Mutational analysis of a minibinder designed against PncC

The target is the nicotinamide-nucleotide amidohydrolase PncC from Halodesulfovibrio.

Target sequence: MHIPELSTQIVELGELLRQNKYMLGTAESCTGGLLSMLLTEVSGSSDWFRGTIVSYANEVKESILHVPHETLLEHGAVSEQTALAMVRGVQEALNLQVAISVTGIAGPTGGTEDKPVGTVWIGFALGTQHFALHHVFSGGRADVRYQTAMAAITTLLHELKR

Starting minibinder sequence: MKLLSFEEALKEAEKIAEKYKFKEKGYTLTGPKLLGDLFYYFIYSKGKRRIIISIFIGYGYNNNNISDLFKEYQ

Co-folded model of the target and the binder:
């Protein structure tokens, strides 16, 4: 990995997860599996990483992650409400203490005035605590996807070190 | 990796905020934060709502995409 700071963060994240006997999993949309791919590049990640559900289509969000149909109708797939439902869904499906969800508009199309290209919601589950962060990332499609994955990892590490 | 300065990152965040009219929508910048030596977060707040403009500090590479940072050297 060309970003040694990210590799260091993933190693440290894994050590904290092992110490607390936490299992991590992810629910991805716009990142298409990139977040889980980066997390699993570190040797020994099977000790603390359980899996991912890539809910790219809305019906997968509904059927597998149990995102309410009404949530998708009212708020859209890229919303605080959907990110929170996705992270709870994967937490339950994979029996996780810690989980991340990502849903966003990587572009180049799909943006609106209220949700421009680069809009990503990142959801977090830390035991019974759940929250989501609203990001706007710059750059092209690949830049948005990579920044999403990096920001998710960096934020989770920061939260676990509190 | 070549890193953006805080002032360079702030300029990029201000361009994004201006483009998407955050100030006109009632958001104000409430604080920058460096997170994990990878991002400057520029937190725009409106009441309880938060939008984070996240600037990867490695954008100082001359027009290179972030994905290039993940290529292995031969």

All structures and changes in binding described here are computational predictions, and none has been checked by experiment.

The bottom line on F56W/K71Y is poorer predicted binding than the starting design, which serves as the parent sequence until a variant surpasses it. Binder Phe56, in strand 3, lies against target Gln147 and Met150, whereas binder Lys71, in helix 2, makes no lasting contact. The variant cannot be placed reliably on the target, so its contacts are unknown. The larger indole may fit badly at position 56, but the two mutations are not separated.

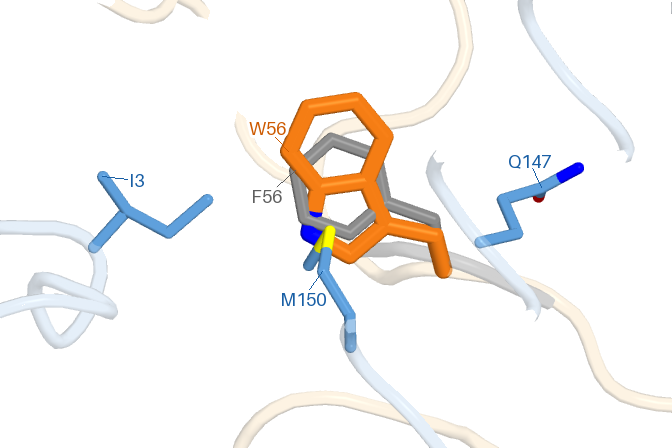
F56W beside target Ile3, Gln147 and Met150, with the old side chain in gray, the new one in orange and target residues in blue. These views use one predicted model apiece and draw its polar contacts as dashes; the discussion ignores those that don't recur across predictions.

I52V/L69F is evaluated for its effect on binding, and the computed call is unfavorable. Binder Ile52, in strand 3, forms backbone hydrogen bonds with target His134 and Val136 and rests on target Leu133 and His135. Binder Leu69, in helix 2, meets target Ile3. No dependable complex emerges for the variant. Valine suits a strand but may cover less of the target, and phenylalanine may be too bulky at position 69.

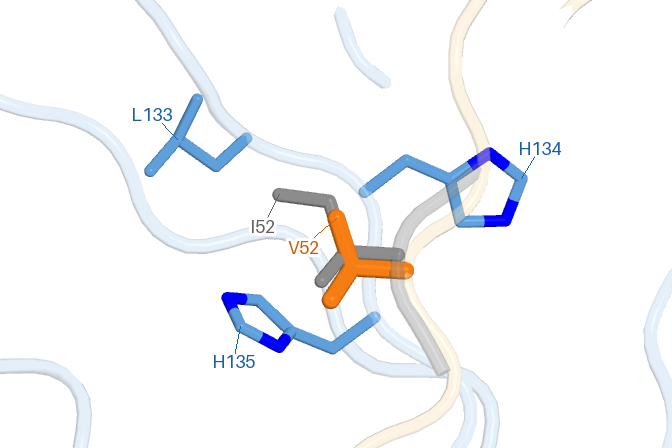
I52V with target Leu133, His134 and His135.

Introduced into the binder, I52T/L69Q/K71T gives a predicted affinity that is severely compromised. Threonine keeps the branched shape of Ile52 but adds a hydroxyl, and glutamine puts an amide where Leu69 meets target Ile3. The new binding mode is uncertain. The loss exceeds that of I52V/L69F, consistent with a preference for nonpolar side chains at these sites, although K71T may contribute.

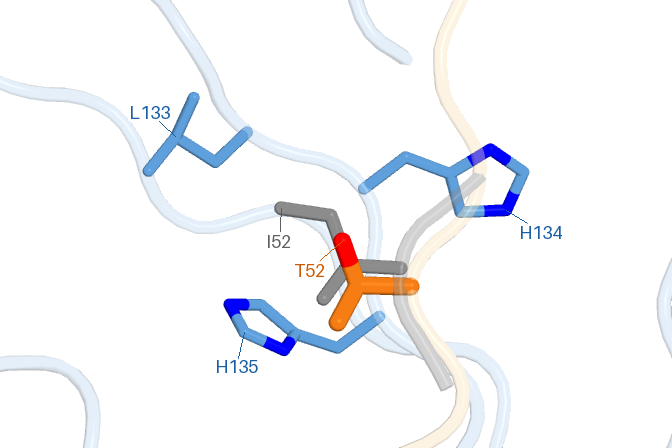
I52T with target Leu133, His134 and His135.

Introducing F56K/I66N/F70T into the binder is predicted to decrease its affinity for the target. In helix 2 of the parent sequence, Ile66 lies along target Asp143, Tyr146 and Gln147, and Phe70 sits among target Ile3, Leu6, Leu38, Tyr146 and Met150. These side chains and Phe56 all become polar or charged, which probably sacrifices hydrophobic burial, though the variant's model is too uncertain to show it.

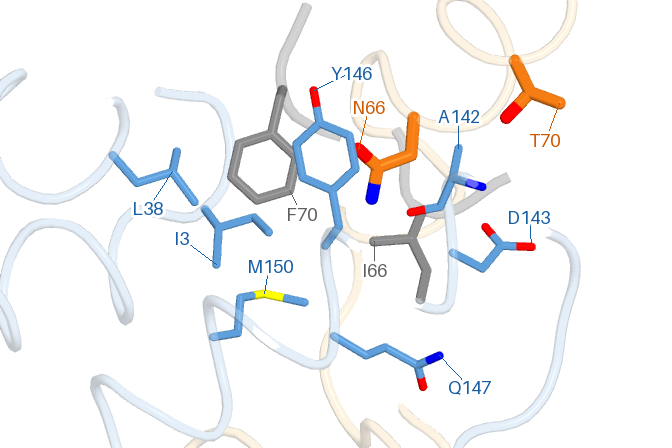
F70T and I66N overlaid on the earlier design's pose, with target residues including Ile3, Asp143, Tyr146 and Met150.

F39L/I52L/Y73F is likely a setback for predicted binding. Binder Phe39, in strand 2, covers target Gln147, Met150 and Ala151, and binder Tyr73, in helix 2, touches target His2. Leucine offers less surface than phenylalanine and favors a strand less than isoleucine does, while Y73F removes a hydroxyl. Without a reliable placement, none of these can be singled out.

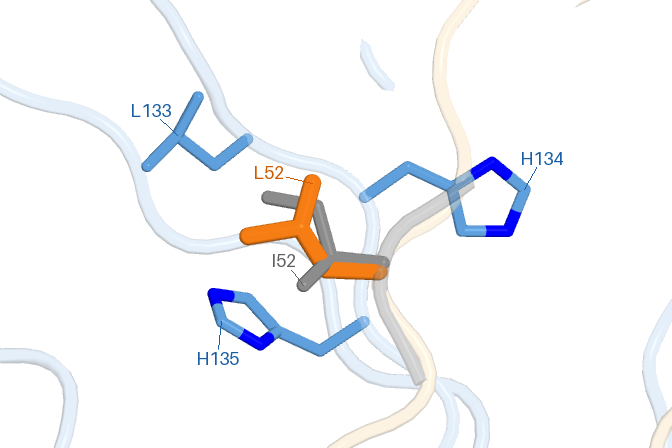
I52L with target Leu133, His134 and His135.

Predicted affinity after I16Q/F70Y/Y73R stands about level with that of the parent sequence, which is retained. Binder Ile16, in helix 1, rests on target Ser138, whereas Gln16 only grazes that residue and target Val136. Binder Tyr70 and Arg73 hold no persistent contacts, and binder Ser67 leaves target Tyr146, while binder Tyr20 gains target Val136. The contacts do not explain why losing so much helix 2 packing costs so little.

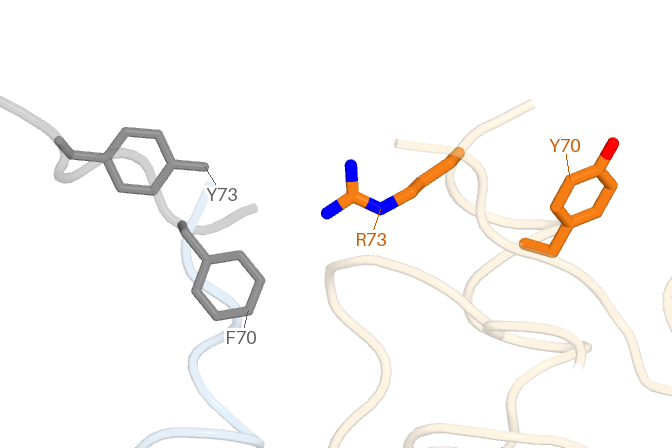
F70Y and Y73R with the old binder overlaid on the new pose and no target residue near enough to draw.

The bottom line on I66W/K71R is that predicted binding is essentially unaffected, and neither mutation is kept. Binder Trp66 still hydrogen-bonds to target Asp143 and lies on Tyr146, trading target Gln147 for Ala142 and Met150. Arg71, like the lysine, stays unengaged. Binder Ser67 loses target Tyr146 and binder Phe70 loses target Ile3, so any benefit of the larger ring may be offset nearby.

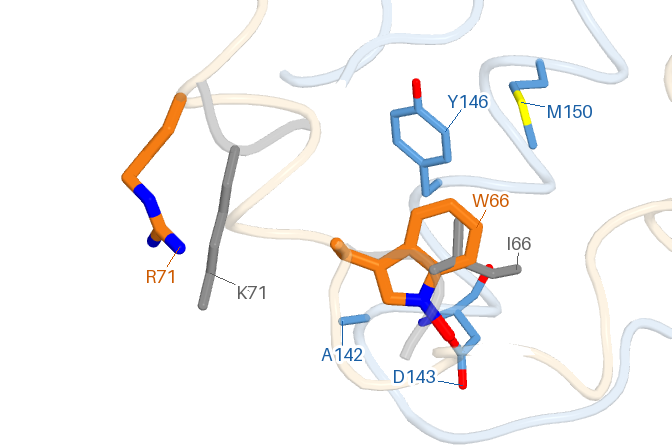
I66W and K71R with target Ala142, Asp143, Tyr146 and Met150, the old binder overlaid on the new pose.

When L35Y/F56I/K71Y is evaluated for binding, the computed call is unfavorable. Binder Leu35, in strand 1, lies against target Thr154 and His158, and the variant's own contacts cannot be assigned. Tyrosine may crowd that site, and isoleucine lacks the flat face of Phe56. Each Phe56 replacement so far accompanies a loss, which hints that the phenyl ring fits well, but K71Y also recurs here.

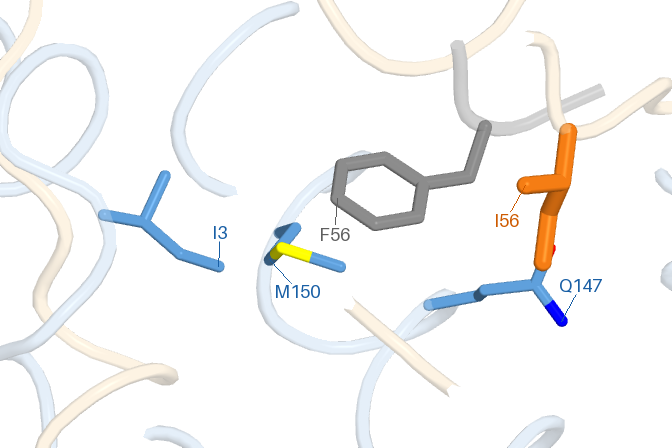
F56I overlaid on the earlier design's pose, with target Ile3, Gln147 and Met150.

Introduced into the binder, R50K/Y59M gives a predicted affinity that is improved, and this variant becomes the parent sequence. Binder Lys50, in strand 3, keeps the arginine's positive charge and its glancing contact with target His134. Binder Met59, in a loop, skims target Ser138, Asp143 and Gln147 as the tyrosine does, but no longer reaches Gly139. A flexible nonpolar chain may settle more easily at this rim, yet such faint contacts do not account for the gain.

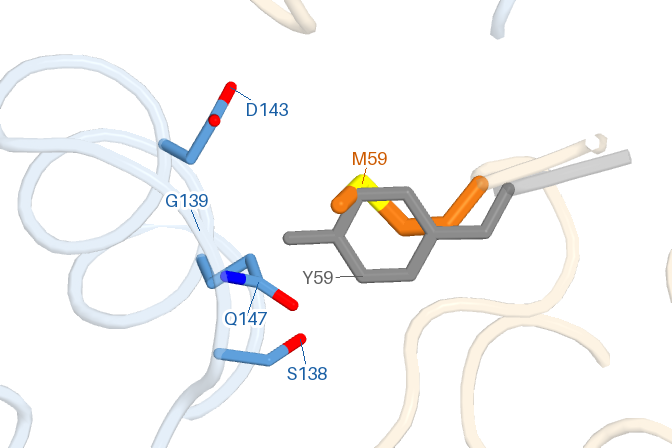
Y59M with target Ser138, Gly139, Asp143 and Gln147.

Introducing M59Q/E72K decreases the binder's computed affinity. Binder Gln59 brushes target Ser138 and Gln147 but no longer Asp143, and position 72, in helix 2, lacks a stable contact with either charge. Binder Leu35 gains target Thr155, while binder Phe70 loses target Leu6 and Leu38. Poorer seating of that ring may explain the decline, and either mutation could be responsible.

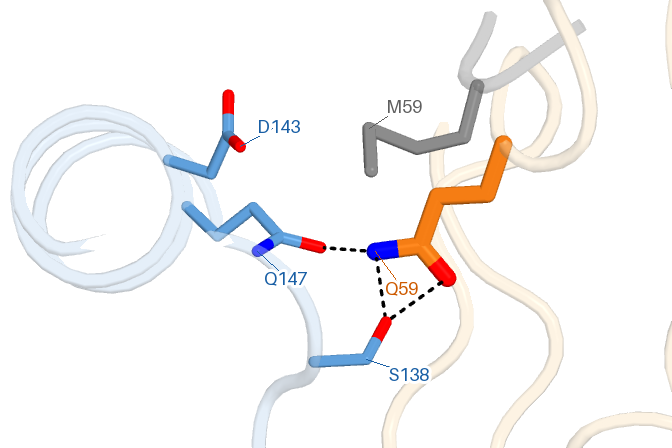
M59Q with target Ser138, Asp143 and Gln147.

Y20R/L35I/N65M is predicted to be a major setback. In the parent sequence, Tyr20 in helix 1 rests on target Pro116, Leu35 meets target Thr154 and His158, and the loop residue Asn65 grazes target Ala142 and Asp143. The variant has no trustworthy pose. Asparagine can support turns and helix starts, so replacing it just before helix 2 might disturb the backbone, but this variant alone cannot identify the cause.

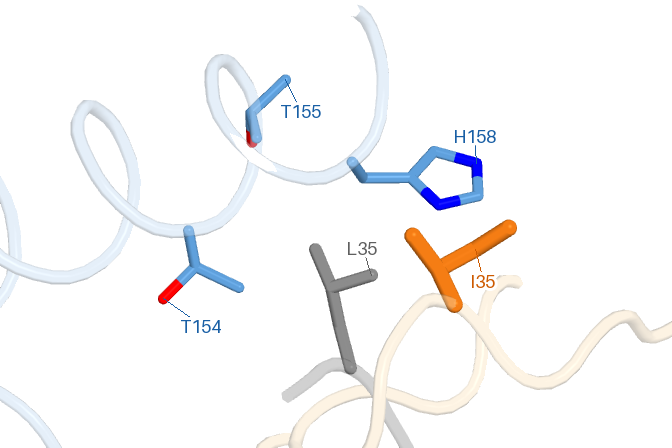
L35I with target Thr154, Thr155 and His158.

Modelled affinity after K50R/F70L stands below that of the parent sequence. The restored Arg50 touches target His134 as lightly as the lysine does. Binder Phe70 here contacts target Met1, Ile3, Leu6, Leu38 and Tyr146, and Leu70 holds none of them steadily. The backbone hydrogen bond from binder Ile66 to target Asp143 also disappears, as does the packing of binder Ser67 against target Tyr146. Leucine is plausibly too small to anchor helix 2, although the reversion may share in the loss.

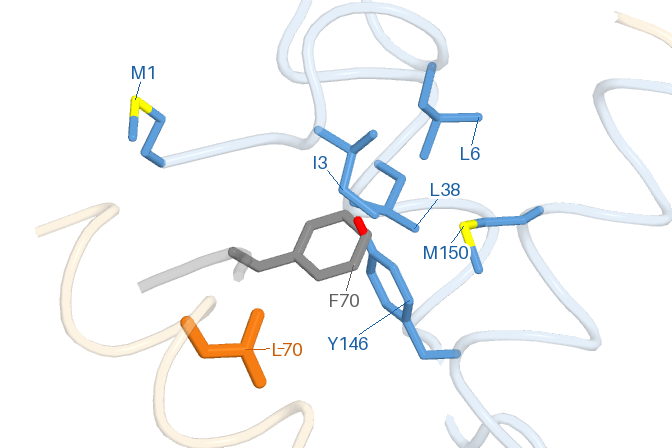
F70L with target Met1, Ile3, Leu6, Leu38, Tyr146 and Met150.

The bottom line on F39L/L69M/Y73F is much poorer predicted binding. In the parent sequence, Leu69 contacts target Ile3 and shares a backbone hydrogen bond with target His2, against which binder Tyr73 also lies. The variant's interface cannot be modelled with confidence. F39L and Y73F again appear together in a weaker design, suggesting that the ring at 39 or the hydroxyl at 73 matters, with L69M possibly adding to the cost.

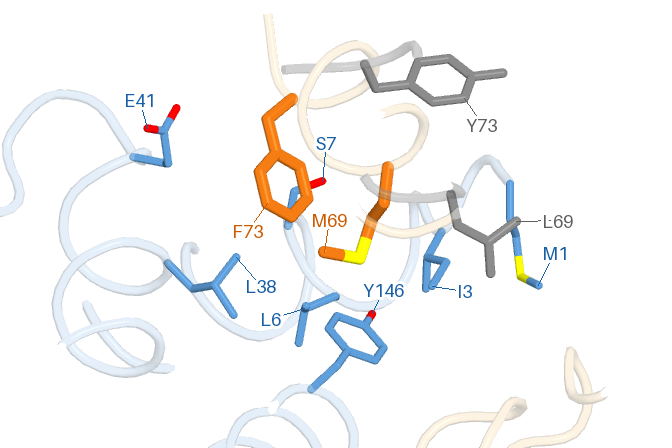
L69M and Y73F with target residues including Met1, Ile3, Leu6 and Tyr146.

I16V/D68K is evaluated for its effect on binding, and the computed call is strongly unfavorable. Valine shortens the side chain that meets target Ser138, and D68K reverses a charge in helix 2 that has no regular partner on the target. No reliable complex is obtained, and the contacts of the parent sequence do not explain so large a drop. One possibility is that lysine is less stabilizing than aspartate near a helix's amino terminus.

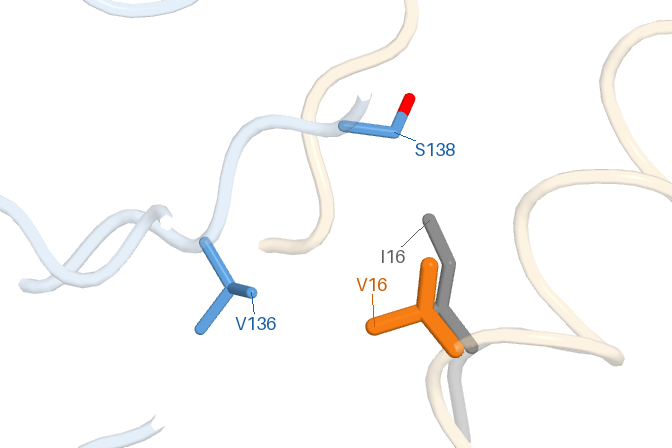
I16V with target Val136 and Ser138.

Introduced into the binder, Y20R/P32V/L35I gives a predicted affinity that is greatly improved, making this variant the parent sequence. Binder Arg20 keeps the tyrosine's contact with target Pro116, adds Val136, and hydrogen-bonds to target Thr119 and the Val117 backbone. Arginine suits such a site because its long stem can pack while its guanidinium donates hydrogen bonds. Binder Ile35 retains target Thr154 and His158, and binder Leu38 and Phe39 both gain contact with Thr154.

Binder position 32, in strand 1, has no sustained target contact before or after. Yet Y20R/L35I fares far worse in the same background when accompanied by N65M instead of P32V. Valine supplies the backbone NH that proline lacks and favors strands, so it may steady the sheet and let the new contacts form. Harm from N65M could also contribute to the contrast.

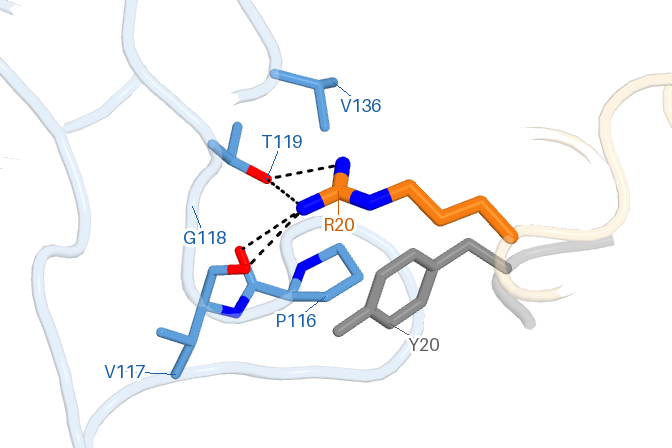
Y20R with target Pro116, Val117, Gly118, Thr119 and Val136.

Introducing N65M/Q74R is expected to decrease affinity, and the parent sequence is retained. Binder Met65 loses the asparagine's light contact with target Asp143, and the terminal residue 74 remains unengaged. Binder Leu3 gains target Met1, but binder Ile66 loses its backbone hydrogen bond to target Asp143 and binder Ser67 leaves target Tyr146. Both variants containing N65M decline, consistent with asparagine organizing the start of helix 2, though the mutation is never tested alone.

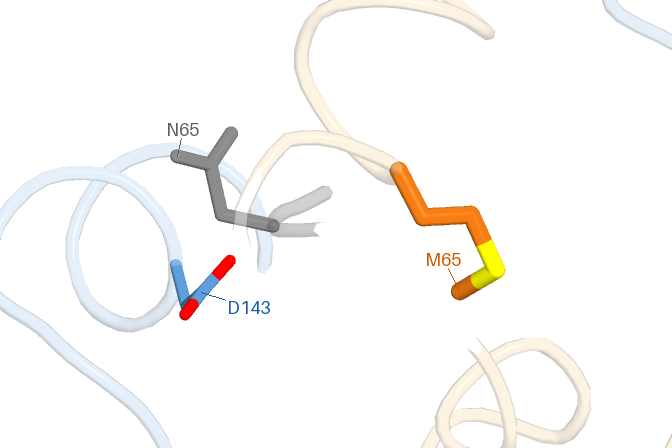
N65M with target Asp143.

The best design overall carries Y20R/P32V/L35I/R50K/Y59M. It is predicted to bind far better than the starting design, and its interface is modelled with confidence.

Final sequence: MKLLSFEEALKEAEKIAEKRKFKEKGYTLTGVKLIGDLFYYFIYSKGKRKIIISIFIGMGYNNNNISDLFKEYQ

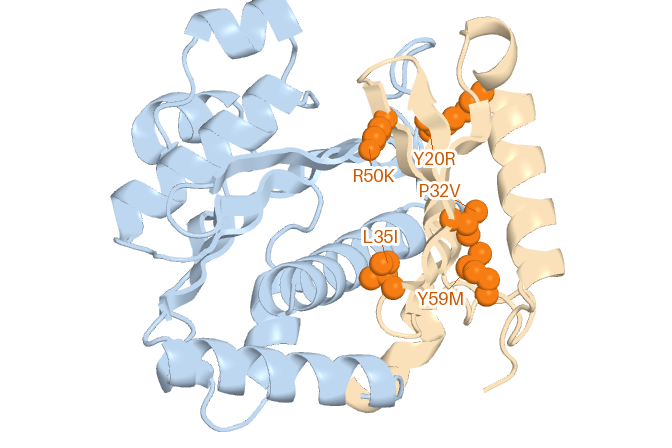
The final complex, with the target in pale blue, the binder in pale orange and side chains that differ from the start as orange spheres.

The predictions favor a binder that pairs a strand with target His134 to Val136 and covers the neighboring helices with nonpolar side chains. Binder Ile52 and Ser54 supply the backbone pairing, and Ser54 also hydrogen-bonds to target His135. Phenylalanines at binder positions 39 and 56 cover target Gln147 and Met150, and an aliphatic residue at 35 meets target Thr154 and His158. In helix 2, the favored residues are a large hydrophobe at 66, leucine at 69 and phenylalanine at 70, the last facing target Ile3, Leu6, Leu38, Tyr146 and Met150. Arginine at 20 adds hydrogen bonds to target Val117 and Thr119 and is favored in combination with Val32 and Ile35, while Lys50 and Met59 are favored as a pair at the rim.

The predictions generally disfavor replacing binder Phe39, Ile52, Phe56 or Leu69, even conservatively, as well as shrinking Phe70 or exchanging Asn65 for methionine. Because every variant combines mutations, these preferences for individual positions remain inferences.